The starting design is a nanobody directed at a carrier domain-containing protein from Actinomycetes. Every structure and every shift in binding described here comes from computation, not experiment.

Target sequence: MPDVMSELRPLVARVARRPVEDITPDSRFSGLGSWGSLAAMRLLAAIEQTYGVQLDLRTYMKVETVGELAGQLSRHVAAGPDPYLAETPARTPNPR

Starting nanobody: EVQLVESGGGLVQAGGSLRLSCVASGIDSELIASAWYRQPPGNERDWVATILNSRQRYADSVKGRFTVSRDNAKNTLYLQMNSLEPEDTATYYCWDVLDNIWGQGTLVTVSS

Computed backbone of the complex, before any changes:
């Protein structure tokens, strides 16, 4: 299985509208140019949908680098899904 | 702008199989994180499957029967549905997770 960092890079690149090559573990979200609250929330939604997890919003919003986020997410993946969340459907946005 | 178009739905007998396709087109149409949802008649949309790279997740009701996959060269998302049951009857939608774009849906009817 690819590691979490390799999965995060294309997600972050797409949300930041940057080439994937610009995204490294040391990349700071504040340094990506187009990163704001909307971008952060879009990435959070994609992470929660993809991994079937719910991240603590306060902790997520305080993360400074892509590598730190990968570390936070790796702990969720390594610990396995929360039994109470493992059967929860992914968030369903309203159509349009 | 990305457009998603589903196809492959139809009428099939219980126990049968169908493969749905979702073609993404438009500027910046690369699918990175994608999902399938379904809406049974008279009900809300239910999550079916999600794919990111090689990571796949499935709703419990379809595990072992459905497989999501992606062909990056064709920018196409697939849902292989095997051992279909009448409860799988629904309109199936693909979803671009990052851009929050939905397709128009393709109807699958499973008869007993």
């Amino acid at each position: 299985m690819p590691d979490v960092m390799s999965e995060l890079r294309p997600l972050v690149a797409r949300v930041a509208r940057r080439p994937v090559e610009d995204i490294t573990p040391d990349s700071r979200f504040s340094g990506l140019g187009s990163w704001g609250s909307l971008a952060a929330m879009r990435l959070l939604a994609a992470i929660e949908q993809t991994y079937g997890v719910q991240l603590d919003l306060r902790t997520y919003m305080k993360v400074e680098t892509v590598g730190e986020l990968a570390g936070q997410l790796s702990r969720h993946v390594a610990a396995g899904p929360d039994p109470y969340l493992a059967e929860t459907p992914a968030r369903t946005p309203n159509p349009r | 702008e990305v457009q998603l178009v589903e196809s492959g739905g139809g009428l099939v007998q219980a126990g049968g199989s169908l493969r749905l396709s979702c073609v993404a087109s438009g500027i910046d149409s690369e699918l990175i994180a994608s999902a399938w949802y379904r809406q049974p008649p008279g009900n809300e949309r239910d999550w079916v499957a999600t794919i990111l790279n090689s990571r796949q997740r499935y709703a419990d009701s379809v595990k072992g029967r459905f497989t999501v996959s992606r062909d990056n060269a064709k920018n196409t998302l697939y849902l292989q549905m095997n051992s279909l049951e009448p409860e799988d009857t629904a309109t199936y939608y693909c979803w671009d997770v990052l851009d929050n774009i939905w397709g128009q849906g393709t109807l699958v009817t499973v008869s007993s």

Residues are numbered sequentially along each chain. The nanobody sits against the target's helices, with CDR1 at target P10, L11 and R14, CDR2 at E7 and Q49 through G52, and CDR3 around R14, R42 and A46. Its framework meets the target's C-terminal tail. Each variant is built from and compared with the current lead, initially this design.

What does D28E/R57Y/D99E do? Binder D28 makes a backbone hydrogen bond to target R14, and binder D99 forms salt bridges with target R14 and R42. Binder R57 hydrogen-bonds to the backbone of target Q49 and T50 and lies against Y51 and G52. The variant ranks lower, and its placement is uncertain. Tyrosine may fail to replace arginine's hydrogen bonds, though either lengthened acid could also matter.

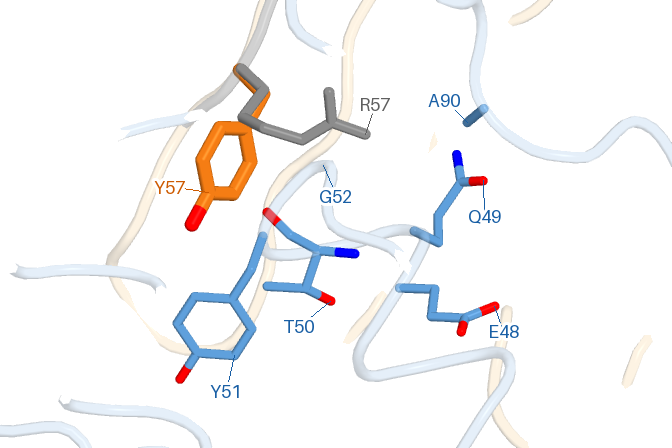
R57Y on the earlier pose near target Q49 through G52, with the old side chain gray, the new one orange and target residues blue. In every panel, a dashed line is a polar contact in that particular model; the text follows the consensus of the predictions, so the two can differ.

How does A35Y/R57S fare? A35 in CDR1 only grazes target Q49, while binder R57 holds the target's backbone. Predicted binding is far worse, with no reliable pose. Serine is probably too short to reach that backbone, and tyrosine may crowd the space around the former alanine.

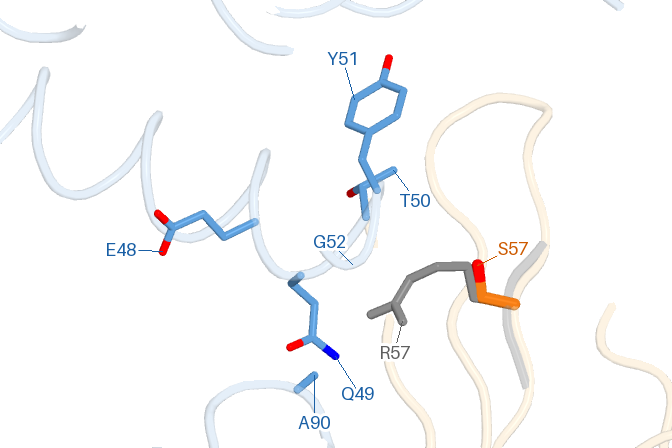
R57S on the earlier pose, beside target Q49, T50 and Y51.

What about S29R/R55Y? S29 in CDR1 brushes target R14, and R55 in CDR2 forms a salt bridge with target E7 while resting on T50 and Y51. This variant ranks far lower and cannot be placed with confidence. Losing the positive charge opposite E7 is a plausible cause, but the two mutations are not separated.

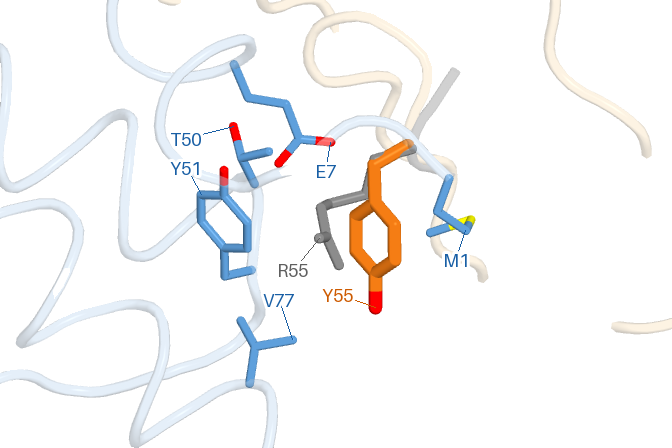
R55Y on the earlier pose, near target E7, T50 and Y51.

What happens with N53R/S54E/N100D? In CDR2, N53 skims target S6, E7 and P10, and S54 has no lasting contact. N100 in CDR3 rests against target P93. These mutations are expected to enhance affinity, and the variant becomes the current lead. R53 lies against target S6 and E7, E54 grazes target P2, and D100 forms a salt bridge with target R91. Either the longer reach of R53 or the new charge pair could account for the gain.

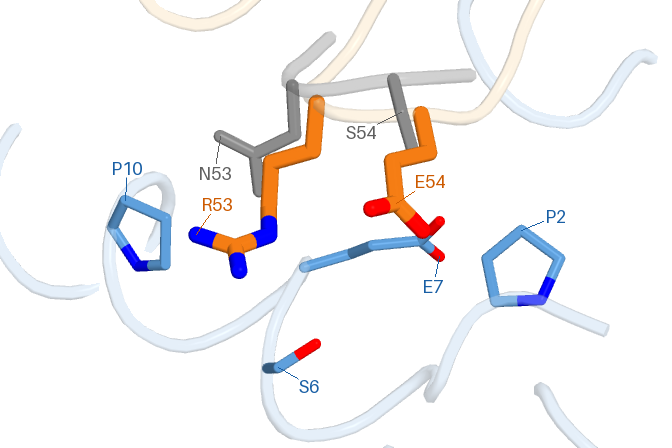
N53R and S54E beside target P2, S6, E7 and P10.

How does L52T/R57L compare? In CDR2, L52 contacts target E7, L11 and T50, and R57 bonds to the backbone of target Q49 and T50. The variant is predicted to bind far worse, and its pose is unresolved. Threonine offers less nonpolar surface, and a leucine side chain cannot donate hydrogen bonds, so both mutations may contribute.

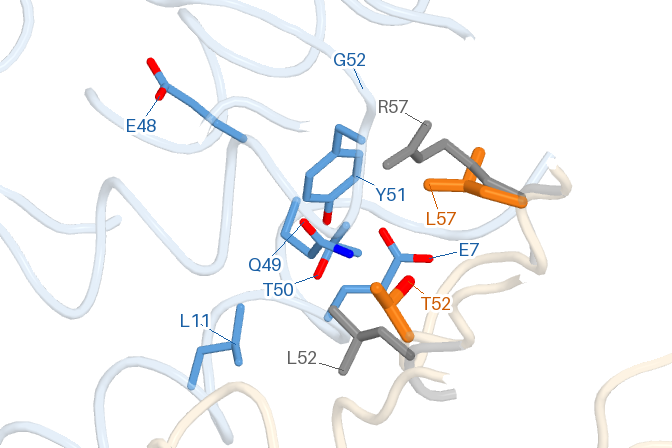
R57L and L52T on the earlier pose, with target E7, L11 and Q49 through G52.

What is the effect of E30D/Q56T? E30 in CDR1 makes a backbone hydrogen bond to target R14, while Q56 in CDR2 has no regular partner on the target. The variant ranks lower. D30 forms a salt bridge with R14, and binder T50 meets target T50, but binder I32, L52 and R53 lose contact with target L11, E7 and S6, respectively. The shorter acid may reach R14 at the expense of packing nearby.

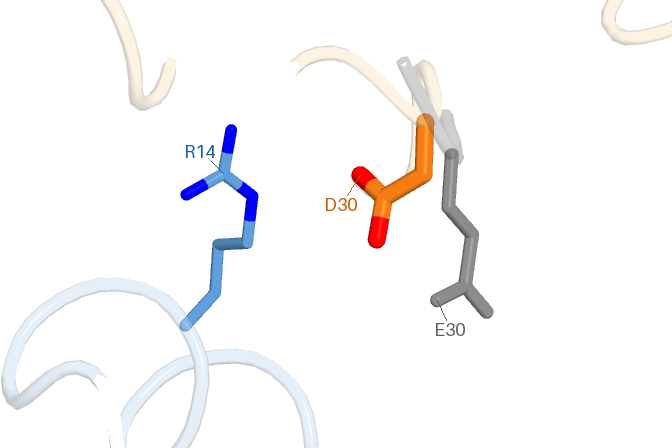
E30D next to target R14.

Where does S29A/A33L land? Both positions are in CDR1, where S29 now has no consistent contact and A33 only just reaches target L11 and T50. The variant ranks higher and takes over as the current lead. A29 remains out of contact, but L33 settles against target L11, A46 and T50. Leucine probably fills a largely nonpolar space that alanine leaves open, outweighing contacts lost by binder I32, W95 and V97.

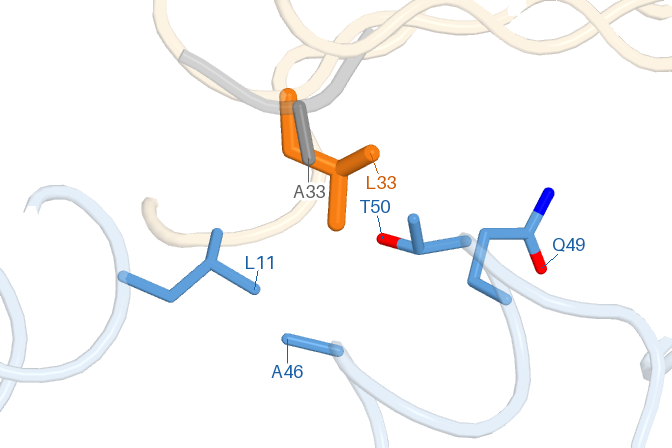
A33L among target L11, A46, Q49 and T50.

What comes of D28G/I32L? In the current lead's CDR1, D28 no longer holds the target, and I32 lies against target P10 and R14. Predicted binding is better, so both mutations carry forward. L32 keeps those contacts and adds target L11, while G28 has none. Binder R53 loosens from target S6 and E7, and binder L98 leaves L11. Leucine's shape may suit this helix better, although glycine could also help by relaxing the loop.

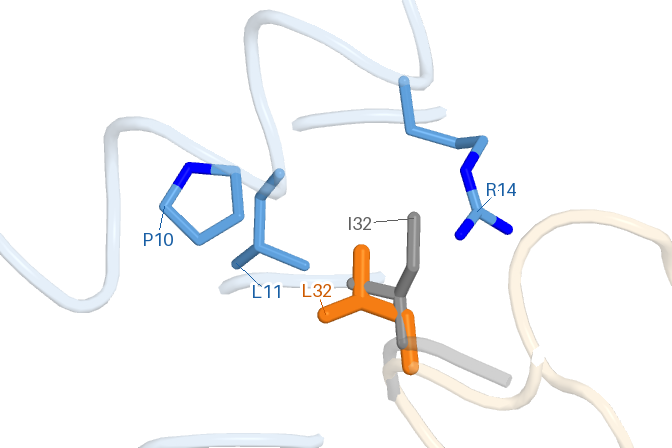
I32L against target P10, L11 and R14.

What does L32P/R53T/R57H bring? Binder L32 covers target P10, L11 and R14, binder R53 skims the same helix, and binder R57 bonds to the target's backbone. The variant is expected to reduce affinity greatly, and no dependable pose emerges. Proline may distort CDR1, and histidine lacks arginine's reach.

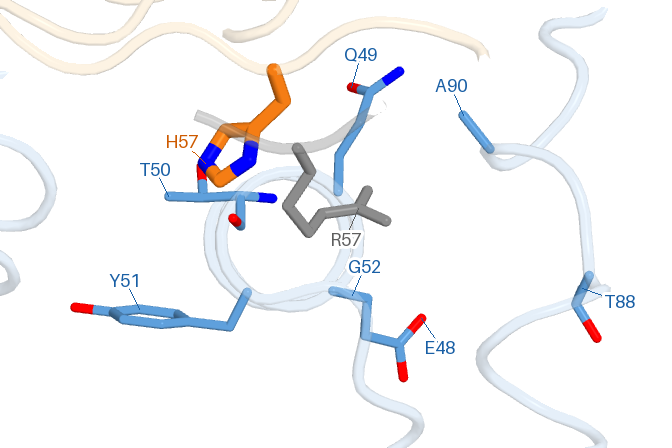
R57H near target Q49, T50, Y51 and G52.

And L32A/Y58D? Binder L32 sits on target P10, L11 and R14, whereas Y58 in CDR2 makes no sustained contact. This pair ranks far lower, with its position on the target left uncertain. Alanine likely gives up leucine's packing, and replacing an aromatic ring with a charge could unsettle CDR2.

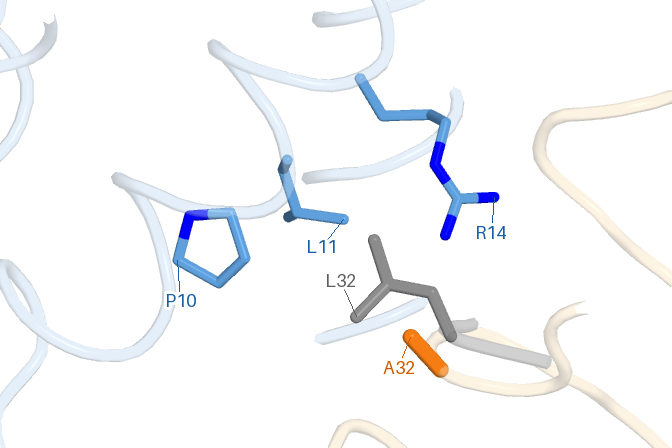
L32A on the earlier pose, facing target P10, L11 and R14.

How does L33A/R53G/E54S turn out? Binder L33 contacts target L11, A46 and T50, while in CDR2 R53 touches the target lightly and E54 has no stable contact. The variant is predicted to bind worse. A33 scarcely reaches leucine's former partners, G53 and S54 do not engage the target, and framework contacts with the tail rearrange. This fits a useful role for L33, although the mutation is not isolated.

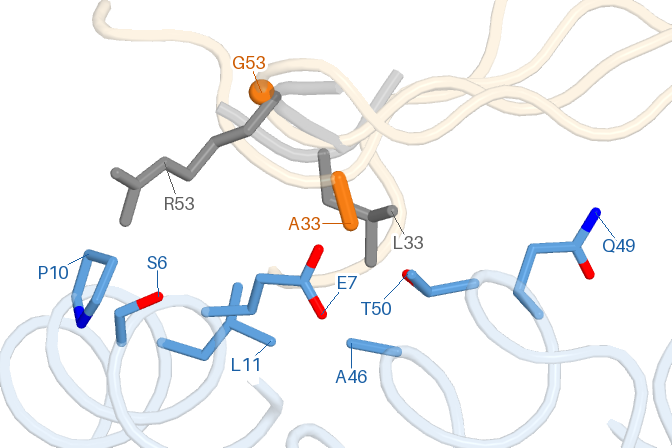
L33A and R53G, with target S6, E7, P10, L11, A46 and T50.

What follows from L52F/R55I? Binder L52 meets target E7, L11 and T50, and binder R55 pairs with target E7 and leans on T50 and Y51. The result ranks far lower. F52 keeps leucine's partners, but I55 only brushes arginine's, and binder L32 loses target L11. The missing salt bridge and packing at position 55 are the likelier cause, though the larger ring may disturb its neighbours.

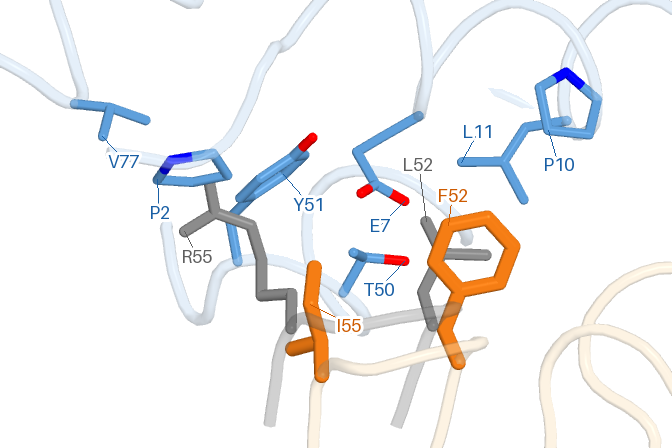
L52F and R55I near target E7, L11, T50 and Y51.

What does T50Q/D100L change? The binder's T50, in CDR2, hydrogen-bonds to target Q49 and lies against it. Binder D100 has by now lost its contact with target R91. A large reduction in affinity is expected, and the complex cannot be modelled reliably. Glutamine may be too long for the fit at Q49, while leucine may leave a nonpolar group exposed on CDR3.

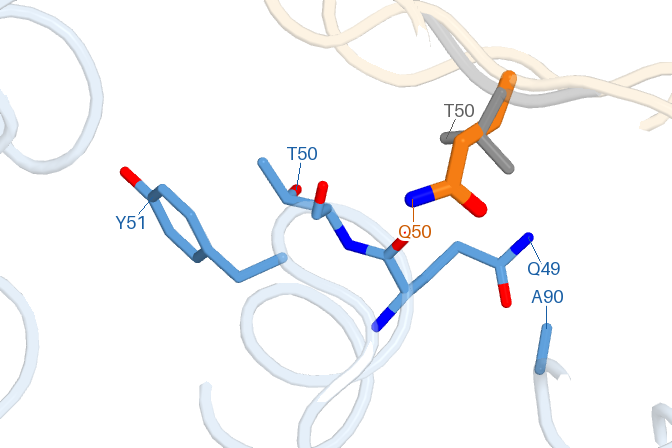
Binder T50Q on the earlier pose, beside target Q49, T50, Y51 and A90.

Where does L52N/W95V stand? Binder L52 spans target E7, L11 and T50, and W95 in CDR3 rests on target P93. The variant is predicted to bind far worse. N52 hydrogen-bonds to target T50 but loses E7 and L11, V95 has no persistent contact, and the nanobody shifts. The new hydrogen bond apparently cannot make up for the packing lost at both positions.

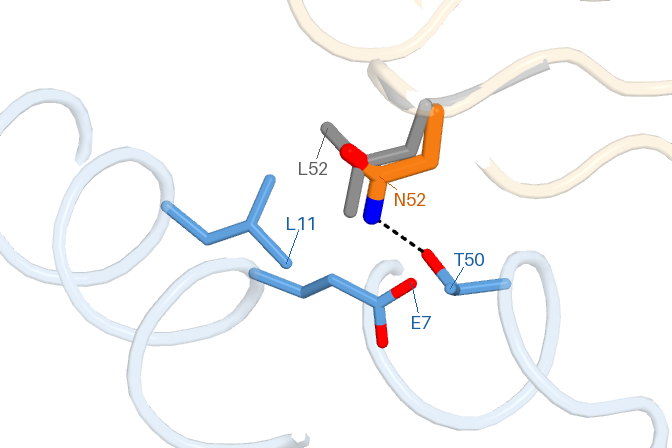
L52N with target E7, L11 and T50.

How about L33I/R57Q/D99E? Binder L33 sits among target L11, A46 and T50, binder R57 bonds to the target's backbone, and binder D99 now only grazes target R14. The variant ranks far lower and yields no trustworthy pose. Glutamine is shorter than arginine and uncharged, and isoleucine branches closer to the backbone than leucine, so either might spoil the fit. A contribution from D99E cannot be excluded.

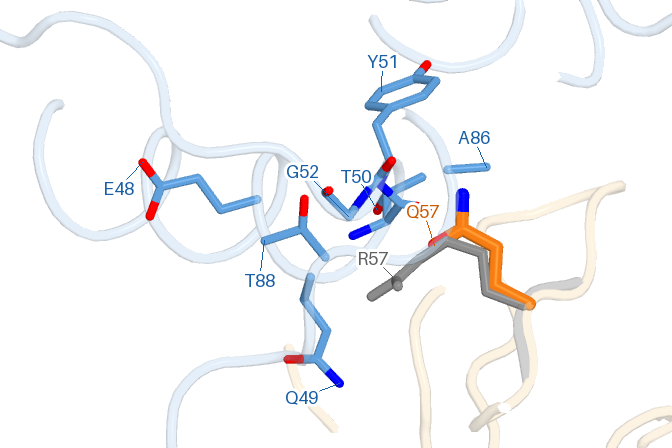
R57Q on the earlier pose, near target Q49 through G52.

What results from E54Y/R57G/L98V? Binder E54 has no regular target contact, and binder R57 holds target Q49 through G52. L98 in CDR3 lies against target R14 and makes a backbone hydrogen bond to R42. Predicted binding is far worse, and the pose is uncertain. Glycine removes the whole arginine side chain, which plausibly matters most, though valine may also loosen the contact at R14.

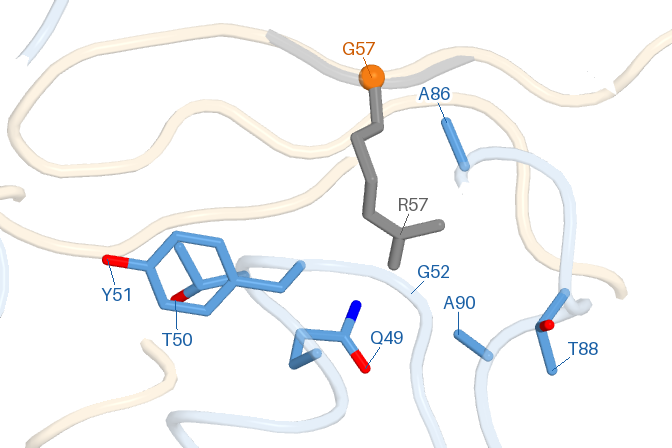
R57G on the earlier pose, with target Q49, T50, Y51 and G52.

Which design comes out best overall? It is D28G/S29A/I32L/A33L/N53R/S54E/N100D, which ranks far higher than the starting nanobody and has a confidently predicted interface.

Final nanobody: EVQLVESGGGLVQAGGSLRLSCVASGIGAELLLSAWYRQPPGNERDWVATILRERQRYADSVKGRFTVSRDNAKNTLYLQMNSLEPEDTATYYCWDVLDDIWGQGTLVTVSS

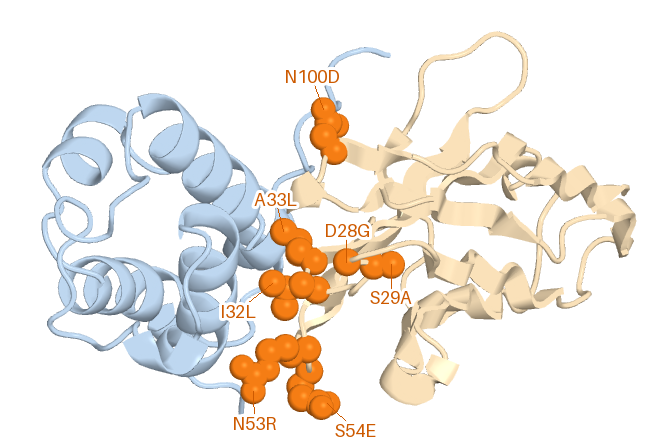
The whole final complex, with the target pale blue, the binder pale orange and side chains that differ from the start as orange spheres.

So what does this target want from a binder? The predictions favor leucines at binder positions 32 and 33, covering target P10, L11, R14, A46 and T50, with binder E30 bonding to R14. In CDR2 they favor a small hydrogen-bonding threonine at 50 facing target Q49, a leucine at 52 against target L11, an arginine at 55 pairing with target E7, and an arginine at 57 reaching the backbone of target Q49 and T50. Binder V97 and L98 add contacts at target Q49, R14 and R42, while the binder's aromatic Y37, W47, W95 and W102 meet the tail from A90 to P93.

The predictions argue against replacing either of those arginines, shrinking the leucines at 32, 33 or 52, or trading packing for a new polar contact. Every variant lacking binder L52, R55 or R57 ranks lower. Since the mutations always come in groups, such recurring patterns are a firmer guide than any single comparison.